Scientist: The target is a DUF721 domain-containing protein from Candidatus Marinimicrobia: MMKSIKGPLTALLTRLTGPRALIEHEAFHKWREVVGEKIAAVTEPEKIVSGVLYVRVRDHVWRNELMMMSGELVERYRSLMGETVVKKIKFI
The binder is a nanobody, and this is its starting design: QVQLQESGGGLVQAGGSLRLSCAASRSLSLSFAMNWYRQPPGMQRELVATIIGLRITEYADSVKGRFTISRDRARNTVYLQMNSLKPEDTGVYYCNANNVLGSSGGKDEYWGQGTQVTVSS

The two are predicted to dock like this:
Amino acid sequence: MMKSIKGPLTALLTRLTGPRALIEHEAFHKWREVVGEKIAAVTEPEKIVSGVLYVRVRDHVWRNELMMMSGELVERYRSLMGETVVKKIKFI
Amino acid sequence: QVQLQESGGGLVQAGGSLRLSCAASRSLSLSFAMNWYRQPPGMQRELVATIIGLRITEYADSVKGRFTISRDRARNTVYLQMNSLKPEDTGVYYCNANNVLGSSGGKDEYWGQGTQVTVSS
Repeated sequence: MMKSIKGPLTALLTRLTGPRALIEHEAFHKWREVVGEKIAAVTEPEKIVSGVLYVRVRDHVWRNELMMMSGELVERYRSLMGETVVKKIKFI
Repeated sequence: QVQLQESGGGLVQAGGSLRLSCAASRSLSLSFAMNWYRQPPGMQRELVATIIGLRITEYADSVKGRFTISRDRARNTVYLQMNSLKPEDTGVYYCNANNVLGSSGGKDEYWGQGTQVTVSS
């Protein structure tokens, strides 16, 4: 909640966060392309906030195995998008 | 590139056990599913068992309860423990690795050369 500097600060934050929000939206929708059909079938991306992609996983065995792959998944996002957008993936 | 080498095949009596090994020449990421296939005499190659990561396993119905796949990351090796063997299990057993993530243009699949398993009655 912004109190004493609303107007100008809100406008600045919107400008600074707008392009970032769009590219994060694109990353969110590329999940299936990154992980392939087998993993996509047992997962559901839920949200992306400040470079952290939250992904719901049906059962804890799959969640644990995907956590062990998370470094590779982040790298595939970087490779696909040409820059670092997804910094971390949290499996919930 | 990665070389896969199977071992542990041979001749065994029905009801017996064998343990197959598949050694990889270098470490493969956990994104590679490790698979065992078999080719019975005169038949097509068929999937027998799969392991994804360290604990996600799947088996053909014909071997469930008798075969167990496992993976040792420290030794870059995958095993197939085969118990209660039947003549129908006879065939050439192949190790296979395939990347389950989306393709990025690199080599995504490797095959071993196979090891013979013969189950006599």
How does it sit?

Colleague: It lies mostly across target helices, using all three binding loops (residues are numbered straight along each chain). In the binder's first loop, Ser29 and Ser31 hydrogen-bond to target Glu72, and Leu30 rests on target Met68. In the second, Ile52 packs against target Lys38 and Trp62, and Ile56 against Trp62 and Glu65. The backbones of Leu54 and Arg55 hydrogen-bond to Glu65, and Glu58 forms a salt bridge with Lys38. In the third, Leu101 nestles among target Val35, Glu72, Leu73 and Arg76, while Gly102 bonds backbone to backbone with Val34 and through its backbone to Arg76. The poses, and every verdict on binding, come from a computer model's appraisal of the interface, not from the bench.

Scientist: Trial 1 makes two second-loop swaps, Gly53 to His and Arg55 to Ile. True or false: the binder is now predicted to bind less well than the best design so far, which is the start?

Colleague: True; predicted binding is far worse, so the start stays the best. Gly53 only brushes target Glu65, and Arg55 bonds to it through its backbone. With the swaps, the model offers no placement it trusts, so new contacts can't be read. Ile55 removes a positive charge beside acidic Glu65, which may hurt, but the two swaps can't be separated.

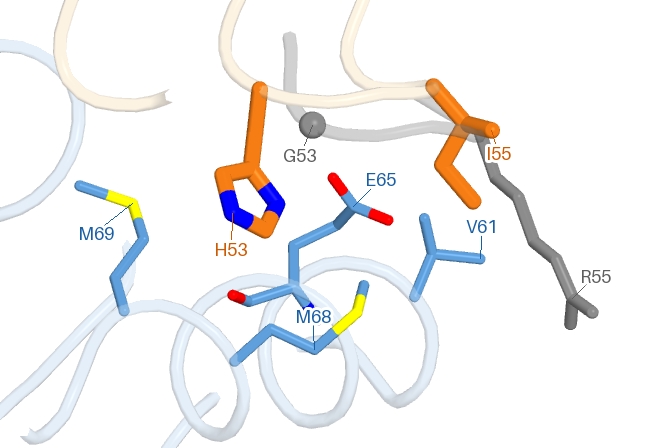
Gly53 to His and Arg55 to Ile, with the old side chains in gray, the new ones in orange and target residues Val61, Glu65, Met68 and Met69 in blue. Each close-up shows one of several predicted models, with close polar atoms joined by dashes; the text counts only contacts that most of the models share.

Scientist: Trial 2 moves to the third loop, with Ser103 to Tyr and Ser104 to Pro. Is predicted binding better after these swaps, or not?

Colleague: Better, yes, and both are carried forward. The two serines merely graze target Arg76. Tyr103 bonds backbone to backbone with Glu33 and Val34, bonds through its backbone to Arg76, and packs on Ser79 and Leu80. Pro104 still just grazes Arg76, and Gly102 loses its own bond there. Tyrosine's large aromatic ring probably supplies packing that serine can't, though the swaps came as a pair.

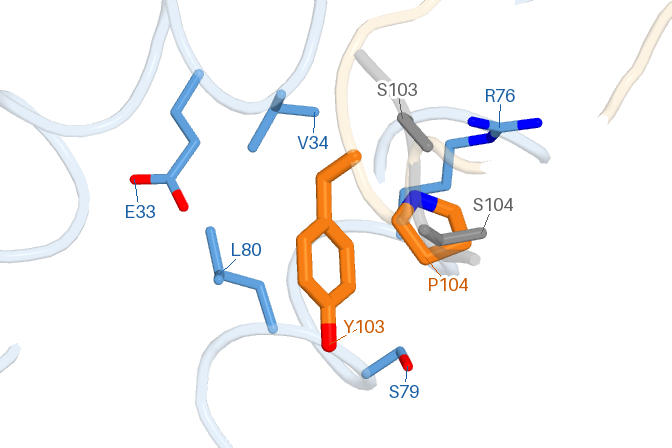
Ser103 to Tyr and Ser104 to Pro, with the old binder laid onto the new pose, near target Glu33, Val34, Arg76, Ser79 and Leu80.

Scientist: Trial 3 is in the first loop: Leu30 to Tyr with Ser31 to Arg. Would it be possible for you to tell me how predicted binding shifts, if at all?

Colleague: It shifts sharply downward, and the best design so far is kept. Leu30 had been packing on target Met68 and Ser31 hydrogen-bonding to Glu72. The variant has no reliable pose to compare. Arginine's charge ought to suit acidic Glu72, so the contacts don't explain the drop.

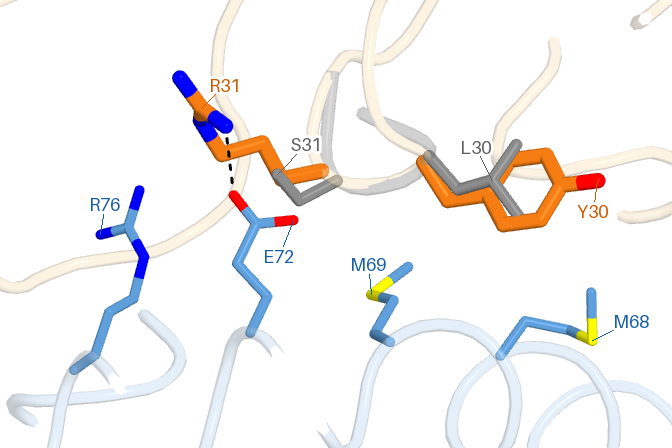
Leu30 to Tyr and Ser31 to Arg, near target Met68, Met69, Glu72 and Arg76.

Scientist: Trial 4 pairs Leu30 to Arg with Ile56 to Phe. Is this variant a predicted improvement over the best design so far?

Colleague: No, it's a large step backward in the predictions, and neither swap is kept. Leu30 sits on target Met68, and Ile56 on Trp62 and Glu65; the model can't settle where their replacements go. Arg30 puts a charge where a greasy side chain met Met68, a plausible cost, but Phe56 may share the blame.

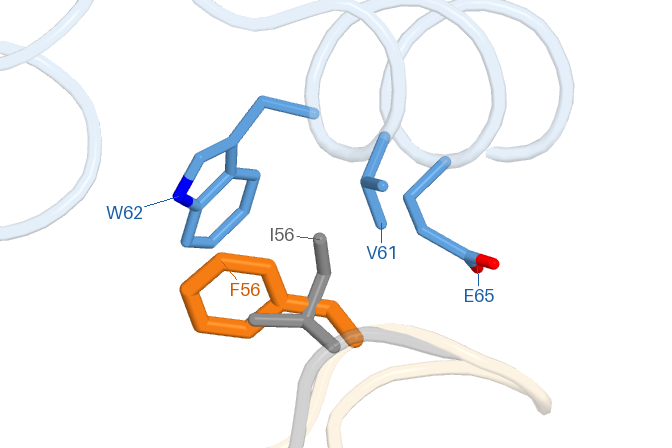
Ile56 to Phe, near target Val61, Trp62 and Glu65.

Scientist: Trial 5 is a single swap, Tyr103 to Arg. Say whether it raises predicted binding.

Colleague: It doesn't; it lowers it, so Tyr103 stays. Tyr103's backbone bonds with target Glu33, Val34 and Arg76 vanish, as does its packing on Ser79 and Leu80. Arg103 only skims Arg76. The likely reason is that arginine has no aromatic ring to replace the lost packing.

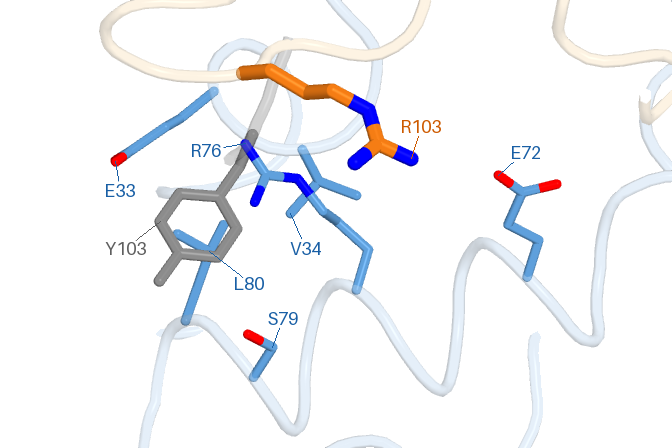
Tyr103 to Arg, near target Glu33, Val34, Glu72, Arg76, Ser79 and Leu80.

Scientist: Trial 6 combines Leu54 to Phe and Asn99 to Tyr. True or false: the binder is predicted to bind less well than the best design so far?

Colleague: True, it's predicted to bind less well, and both swaps are dropped. Locally they look good: Phe54 keeps its backbone bond to target Glu65 and adds packing on Met68, while Tyr99 goes from grazing Glu72 and Arg76 to bonding and packing with both. Gly102 also regains its backbone bond to Arg76. But Tyr103 loses its bond with Val34 and its packing on Ser79, which may outweigh those gains. Neither swap can be blamed alone.

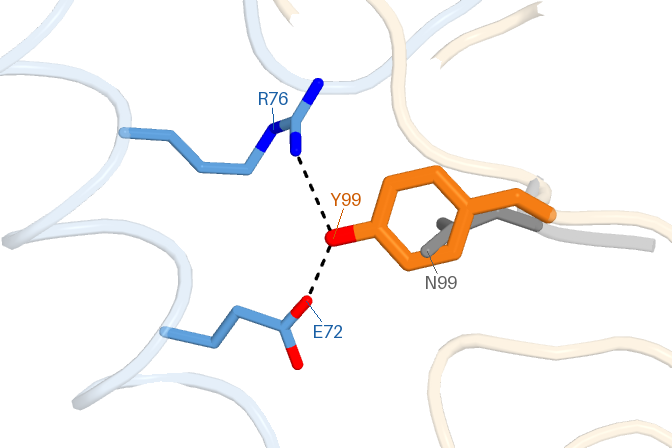
Asn99 to Tyr, near target Glu72 and Arg76.

Scientist: Trial 7 puts Tyr103 back to Ser, leaving Pro104 in place. Is predicted binding better, or not?

Colleague: Not; it's worse, and Tyr103 remains. Ser103 keeps a backbone bond with target Glu33 and packs on it, but loses Val34, Arg76, Ser79 and Leu80. Gly102 bonds to Arg76 again, and Pro104 now packs on Arg76 and Ser79, yet that doesn't make up the difference. This isolates tyrosine's contribution beside Pro104: serine is probably too small to match the ring's packing.

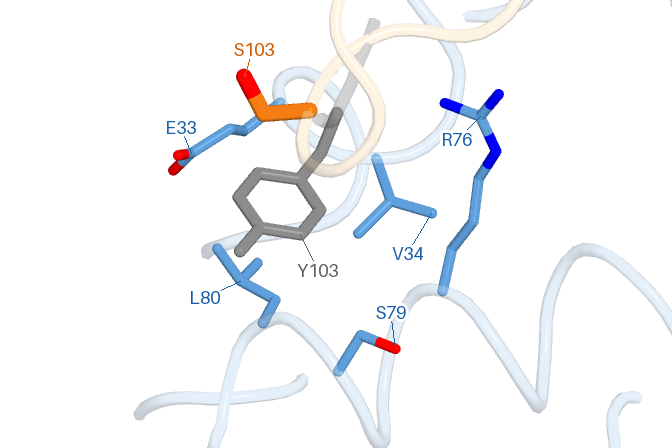
Tyr103 to Ser, near target Glu33, Val34, Arg76, Ser79 and Leu80.

Scientist: Trial 8 takes Glu58 to Ser along with Tyr103 to Gln. Would it be possible for you to tell me how predicted binding shifts, if at all?

Colleague: Strongly downward, so the best design so far is unchanged. Glu58 had a salt bridge with target Lys38, and Tyr103 its bonds and packing at the other end of the site. No dependable pose replaces them. Uncharged serine can't form that salt bridge, and this probably matters, but the loss of Tyr103 is mixed in.

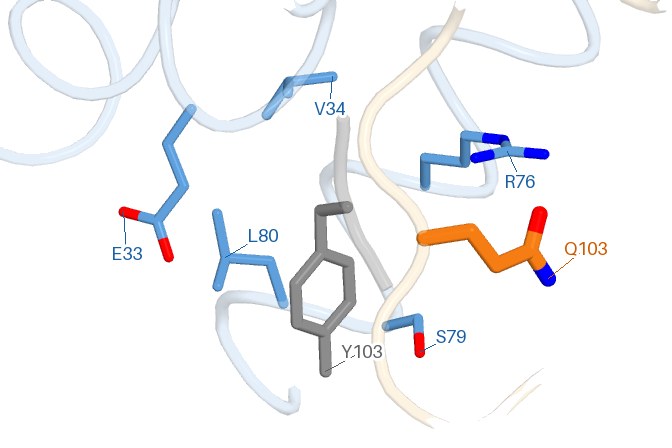
Tyr103 to Gln, with the variant laid onto the earlier design's pose, near target Glu33, Val34, Arg76, Ser79 and Leu80.

Scientist: Trial 9 has Gly53 to Phe and Leu101 to Gln. Is this variant a predicted improvement?

Colleague: No, it's predicted to be far worse, and neither swap is adopted. Gly53 lightly touches target Glu65 and Met69, whereas Leu101 packs on Val35, Glu72, Leu73 and Arg76. The new pose is too uncertain to read. Polar Gln101 is probably a poor stand-in for a greasy side chain beside Val35 and Leu73, though Phe53 can't be cleared.

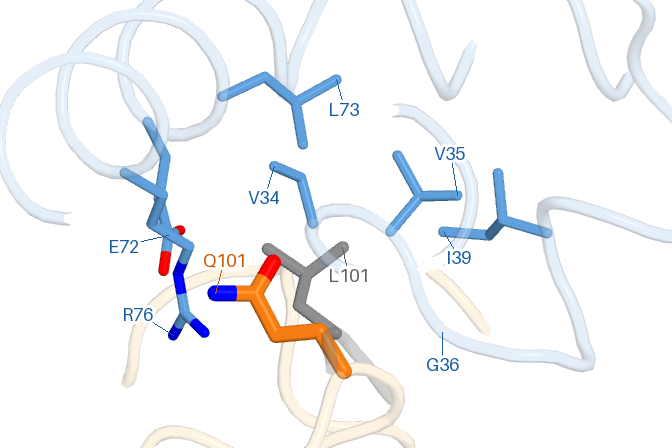
Leu101 to Gln, with the variant laid onto the earlier design's pose, near target Val34, Val35, Gly36, Ile39, Glu72, Leu73 and Arg76.

Scientist: Trial 10 swaps only Leu101 to Ile. Say whether that raises predicted binding.

Colleague: It doesn't; it lowers it a great deal, so Leu101 stays. Ile101 still packs on target Glu72, Leu73 and Arg76 but loses Val35. Nearby, Tyr103 gives up its backbone bonds with Glu33, Val34 and Arg76, keeping company with Arg76 only by packing, while Gly102 gains a backbone bond to Arg76. Leucine and isoleucine are equally greasy and equal in size, so the branching shape presumably matters.

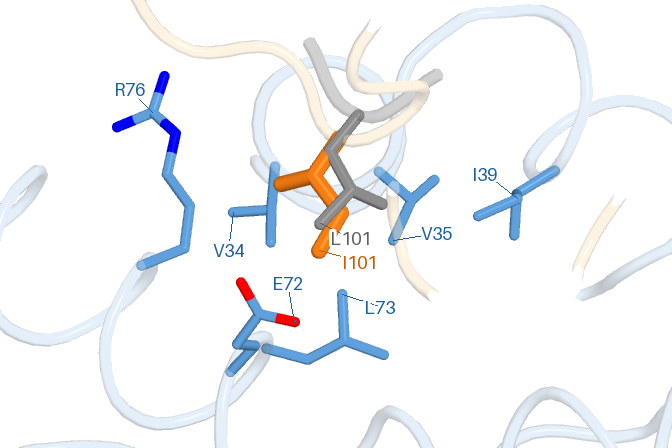
Leu101 to Ile, near target Val34, Val35, Ile39, Glu72, Leu73 and Arg76.

Scientist: Trial 11 joins Gly53 to Ser with Val100 to Ile. True or false: the binder is predicted to bind less well than the best design so far?

Colleague: False; it's predicted to bind better, and both swaps are carried forward. Gly53 barely reached target Glu65 and Met69; Ser53 hydrogen-bonds to Glu65 and packs on it. Val100 only brushed Val35, Gly36 and Ile39; Ile100 packs on Ile39. A polar group by Glu65 and a larger greasy one by Ile39 both make sense, but their shares can't be divided.

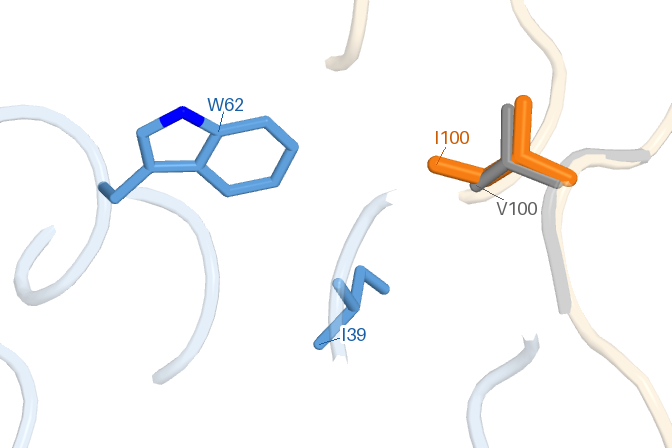
Val100 to Ile, near target Ile39 and Trp62.

Scientist: Trial 12 tests Glu58 to Trp with Asn99 to Asp. Is predicted binding better, or not?

Colleague: Not; it's much worse, and the best design so far holds. Glu58 bridges to target Lys38, and Asn99 only grazes Arg76. The variant's pose can't be trusted. Losing the negative charge opposite Lys38 is a likely cause, but this pair alone doesn't show what Asp99 does.

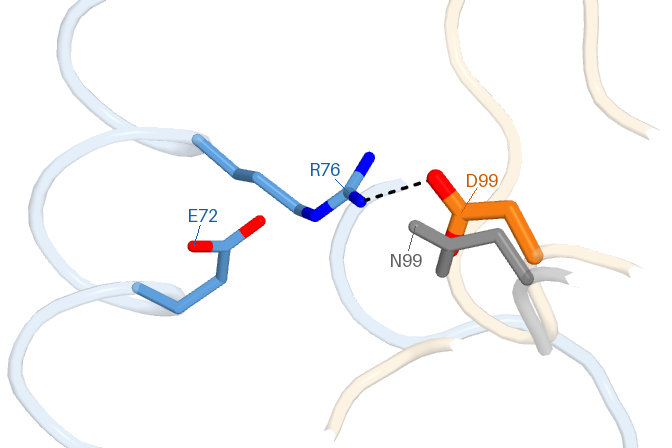
Asn99 to Asp, near target Glu72 and Arg76.

Scientist: Trial 13 makes the Glu58 to Trp swap by itself. Would it be possible for you to tell me how predicted binding shifts, if at all?

Colleague: Far downward again, so Glu58 stays. This swap is costly on its own, which leaves Asp99's effect unknown. There's still no firm pose, but tryptophan carries no charge to pair with target Lys38, the probable reason.

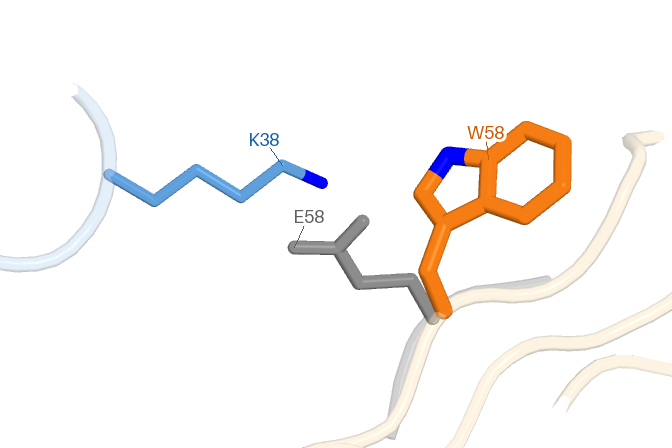
Glu58 to Trp, near target Lys38.

Scientist: Trial 14 pairs Leu30 to Lys with Arg55 to Ser. Is this variant a predicted improvement?

Colleague: No, it's a big predicted step backward, and both swaps are rejected. Lys30 still packs on target Met68. Arg55, which packs on Glu65 in the best design so far, gives way to a serine that hydrogen-bonds to Glu65 through both backbone and side chain. Ile56 even gains packing on Val61. The listed contacts don't explain the fall; the lost positive charge beside Glu65 may contribute.

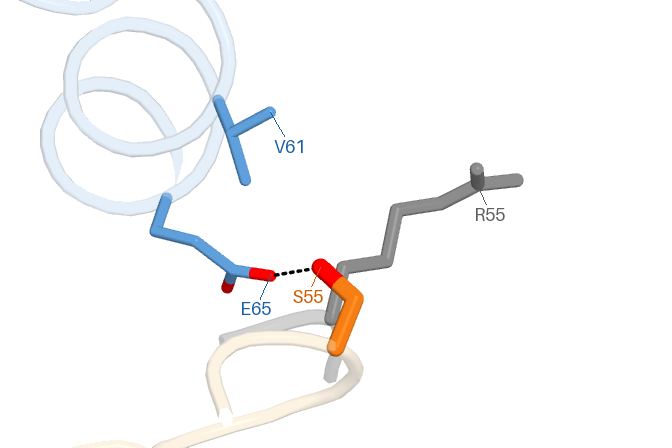
Arg55 to Ser, near target Val61 and Glu65.

Scientist: Trial 15 is Arg55 to Asn alone. Say whether it raises predicted binding.

Colleague: It doesn't; it lowers it greatly, so Arg55 remains. Asn55 packs on target Glu65 and hydrogen-bonds to it, but Tyr103 loses its backbone bonds with Glu33 and Arg76 and its packing on Ser79. Gly102 gains a backbone bond to Arg76. Asparagine is neutral, so the missing positive charge near Glu65 is again a reasonable suspect.

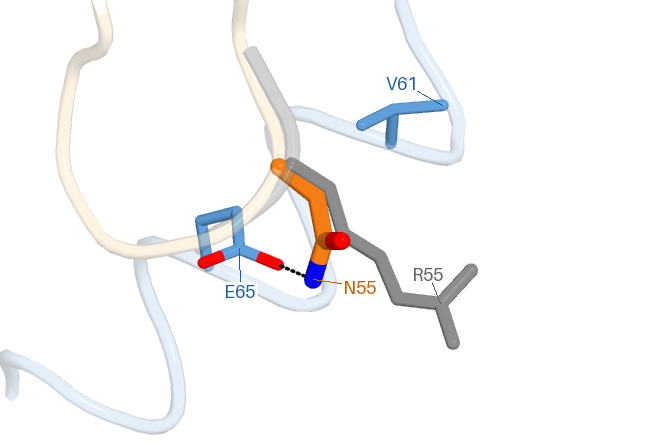
Arg55 to Asn, near target Val61 and Glu65.

Scientist: Trial 16 swaps Gly105 to Ser. True or false: the binder is predicted to bind less well than the best design so far?

Colleague: False; it's predicted to bind better, and Ser105 is carried forward. Neither glycine nor serine holds a lasting target contact here. The one change is next door, where Pro104 now packs on target Arg76. That only partly accounts for the gain, and why it follows from the swap isn't clear.

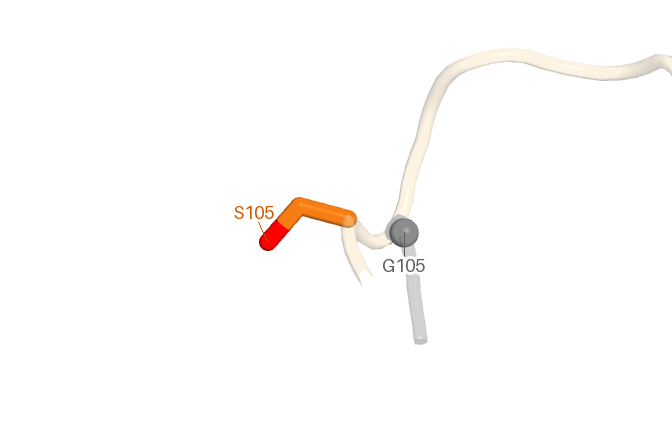
Gly105 to Ser, where no target residue is close enough to be drawn.

Scientist: Trial 17 changes Asp108 to Pro. Is predicted binding better, or not?

Colleague: Not better; about the same, so Asp108 stays. Neither residue keeps a steady contact with the target, which fits the flat result.

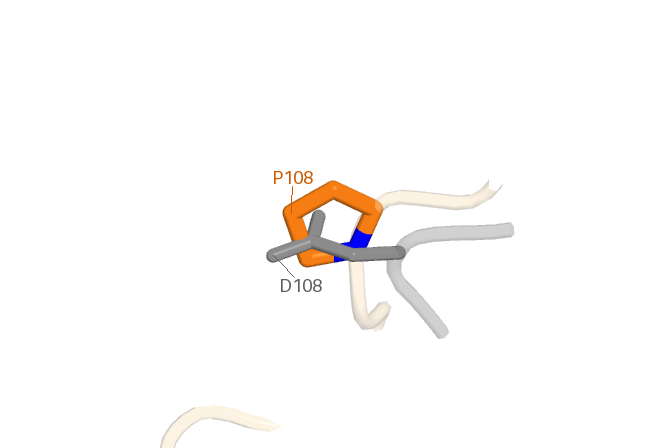
Asp108 to Pro, where no target residue is close enough to be drawn.

Scientist: Trial 18 tries Tyr103 to Thr. Would it be possible for you to tell me how predicted binding shifts, if at all?

Colleague: It shifts downward, and Tyr103 stays. Thr103 keeps the backbone bond to target Arg76 but loses those with Glu33 and Val34, plus the packing on Ser79 and Leu80. Pro104 also comes off Arg76. Threonine, small and without a ring, probably can't fill tyrosine's place.

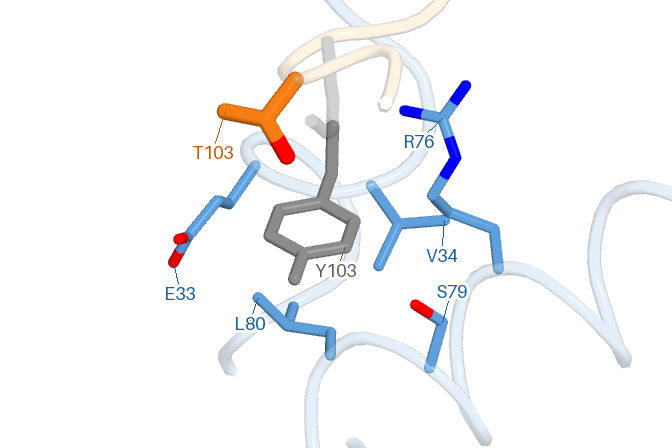
Tyr103 to Thr, near target Glu33, Val34, Arg76, Ser79 and Leu80.

Scientist: So which design finishes as the best?

Colleague: The one from trial 16, carrying Ser53, Ile100, Tyr103, Pro104 and Ser105, and predicted to bind far better than the start: QVQLQESGGGLVQAGGSLRLSCAASRSLSLSFAMNWYRQPPGMQRELVATIISLRITEYADSVKGRFTISRDRARNTVYLQMNSLKPEDTGVYYCNANNILGYPSGKDEYWGQGTQVTVSS

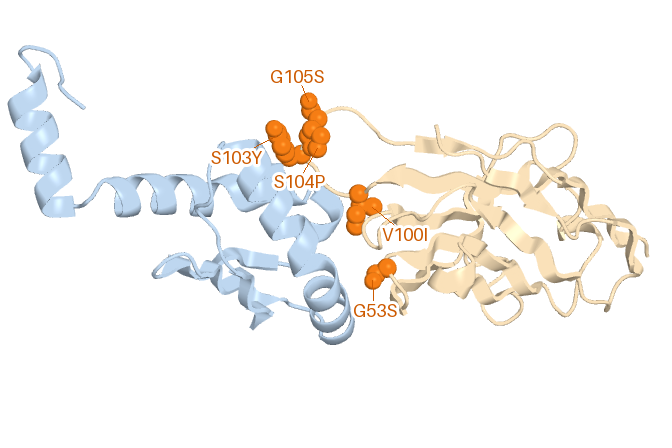
The whole final complex, with the target in pale blue, the binder in pale orange and the side chains that differ from the start as orange spheres.

Scientist: What does this target want from a binder, then?

Colleague: The predictions favor a greasy leucine at 101, between target Val35 and Leu73; even isoleucine costs a lot. They favor a tyrosine at 103, reaching Glu33, Val34, Arg76, Ser79 and Leu80, since Arg, Ser and Thr each do worse alone. Charge matters too: keep a negative side chain at 58 for Lys38 and arginine at 55 beside Glu65, because Trp58 and Asn55 each fail alone.

Other lessons are softer. Leu30 on Met68 looks worth keeping, but its replacements were only tried in pairs. Ser53 by Glu65 and Ile100 by Ile39 help as a pair, while His53 and Phe53 appeared only in failing pairs. Ser105 helps without touching the target, and position 108 seems tolerant of proline. Above all, avoid judging a swap by its own new contacts: Asn55 gains a bond to Glu65 while Tyr103 loses its hold elsewhere, and predicted binding falls.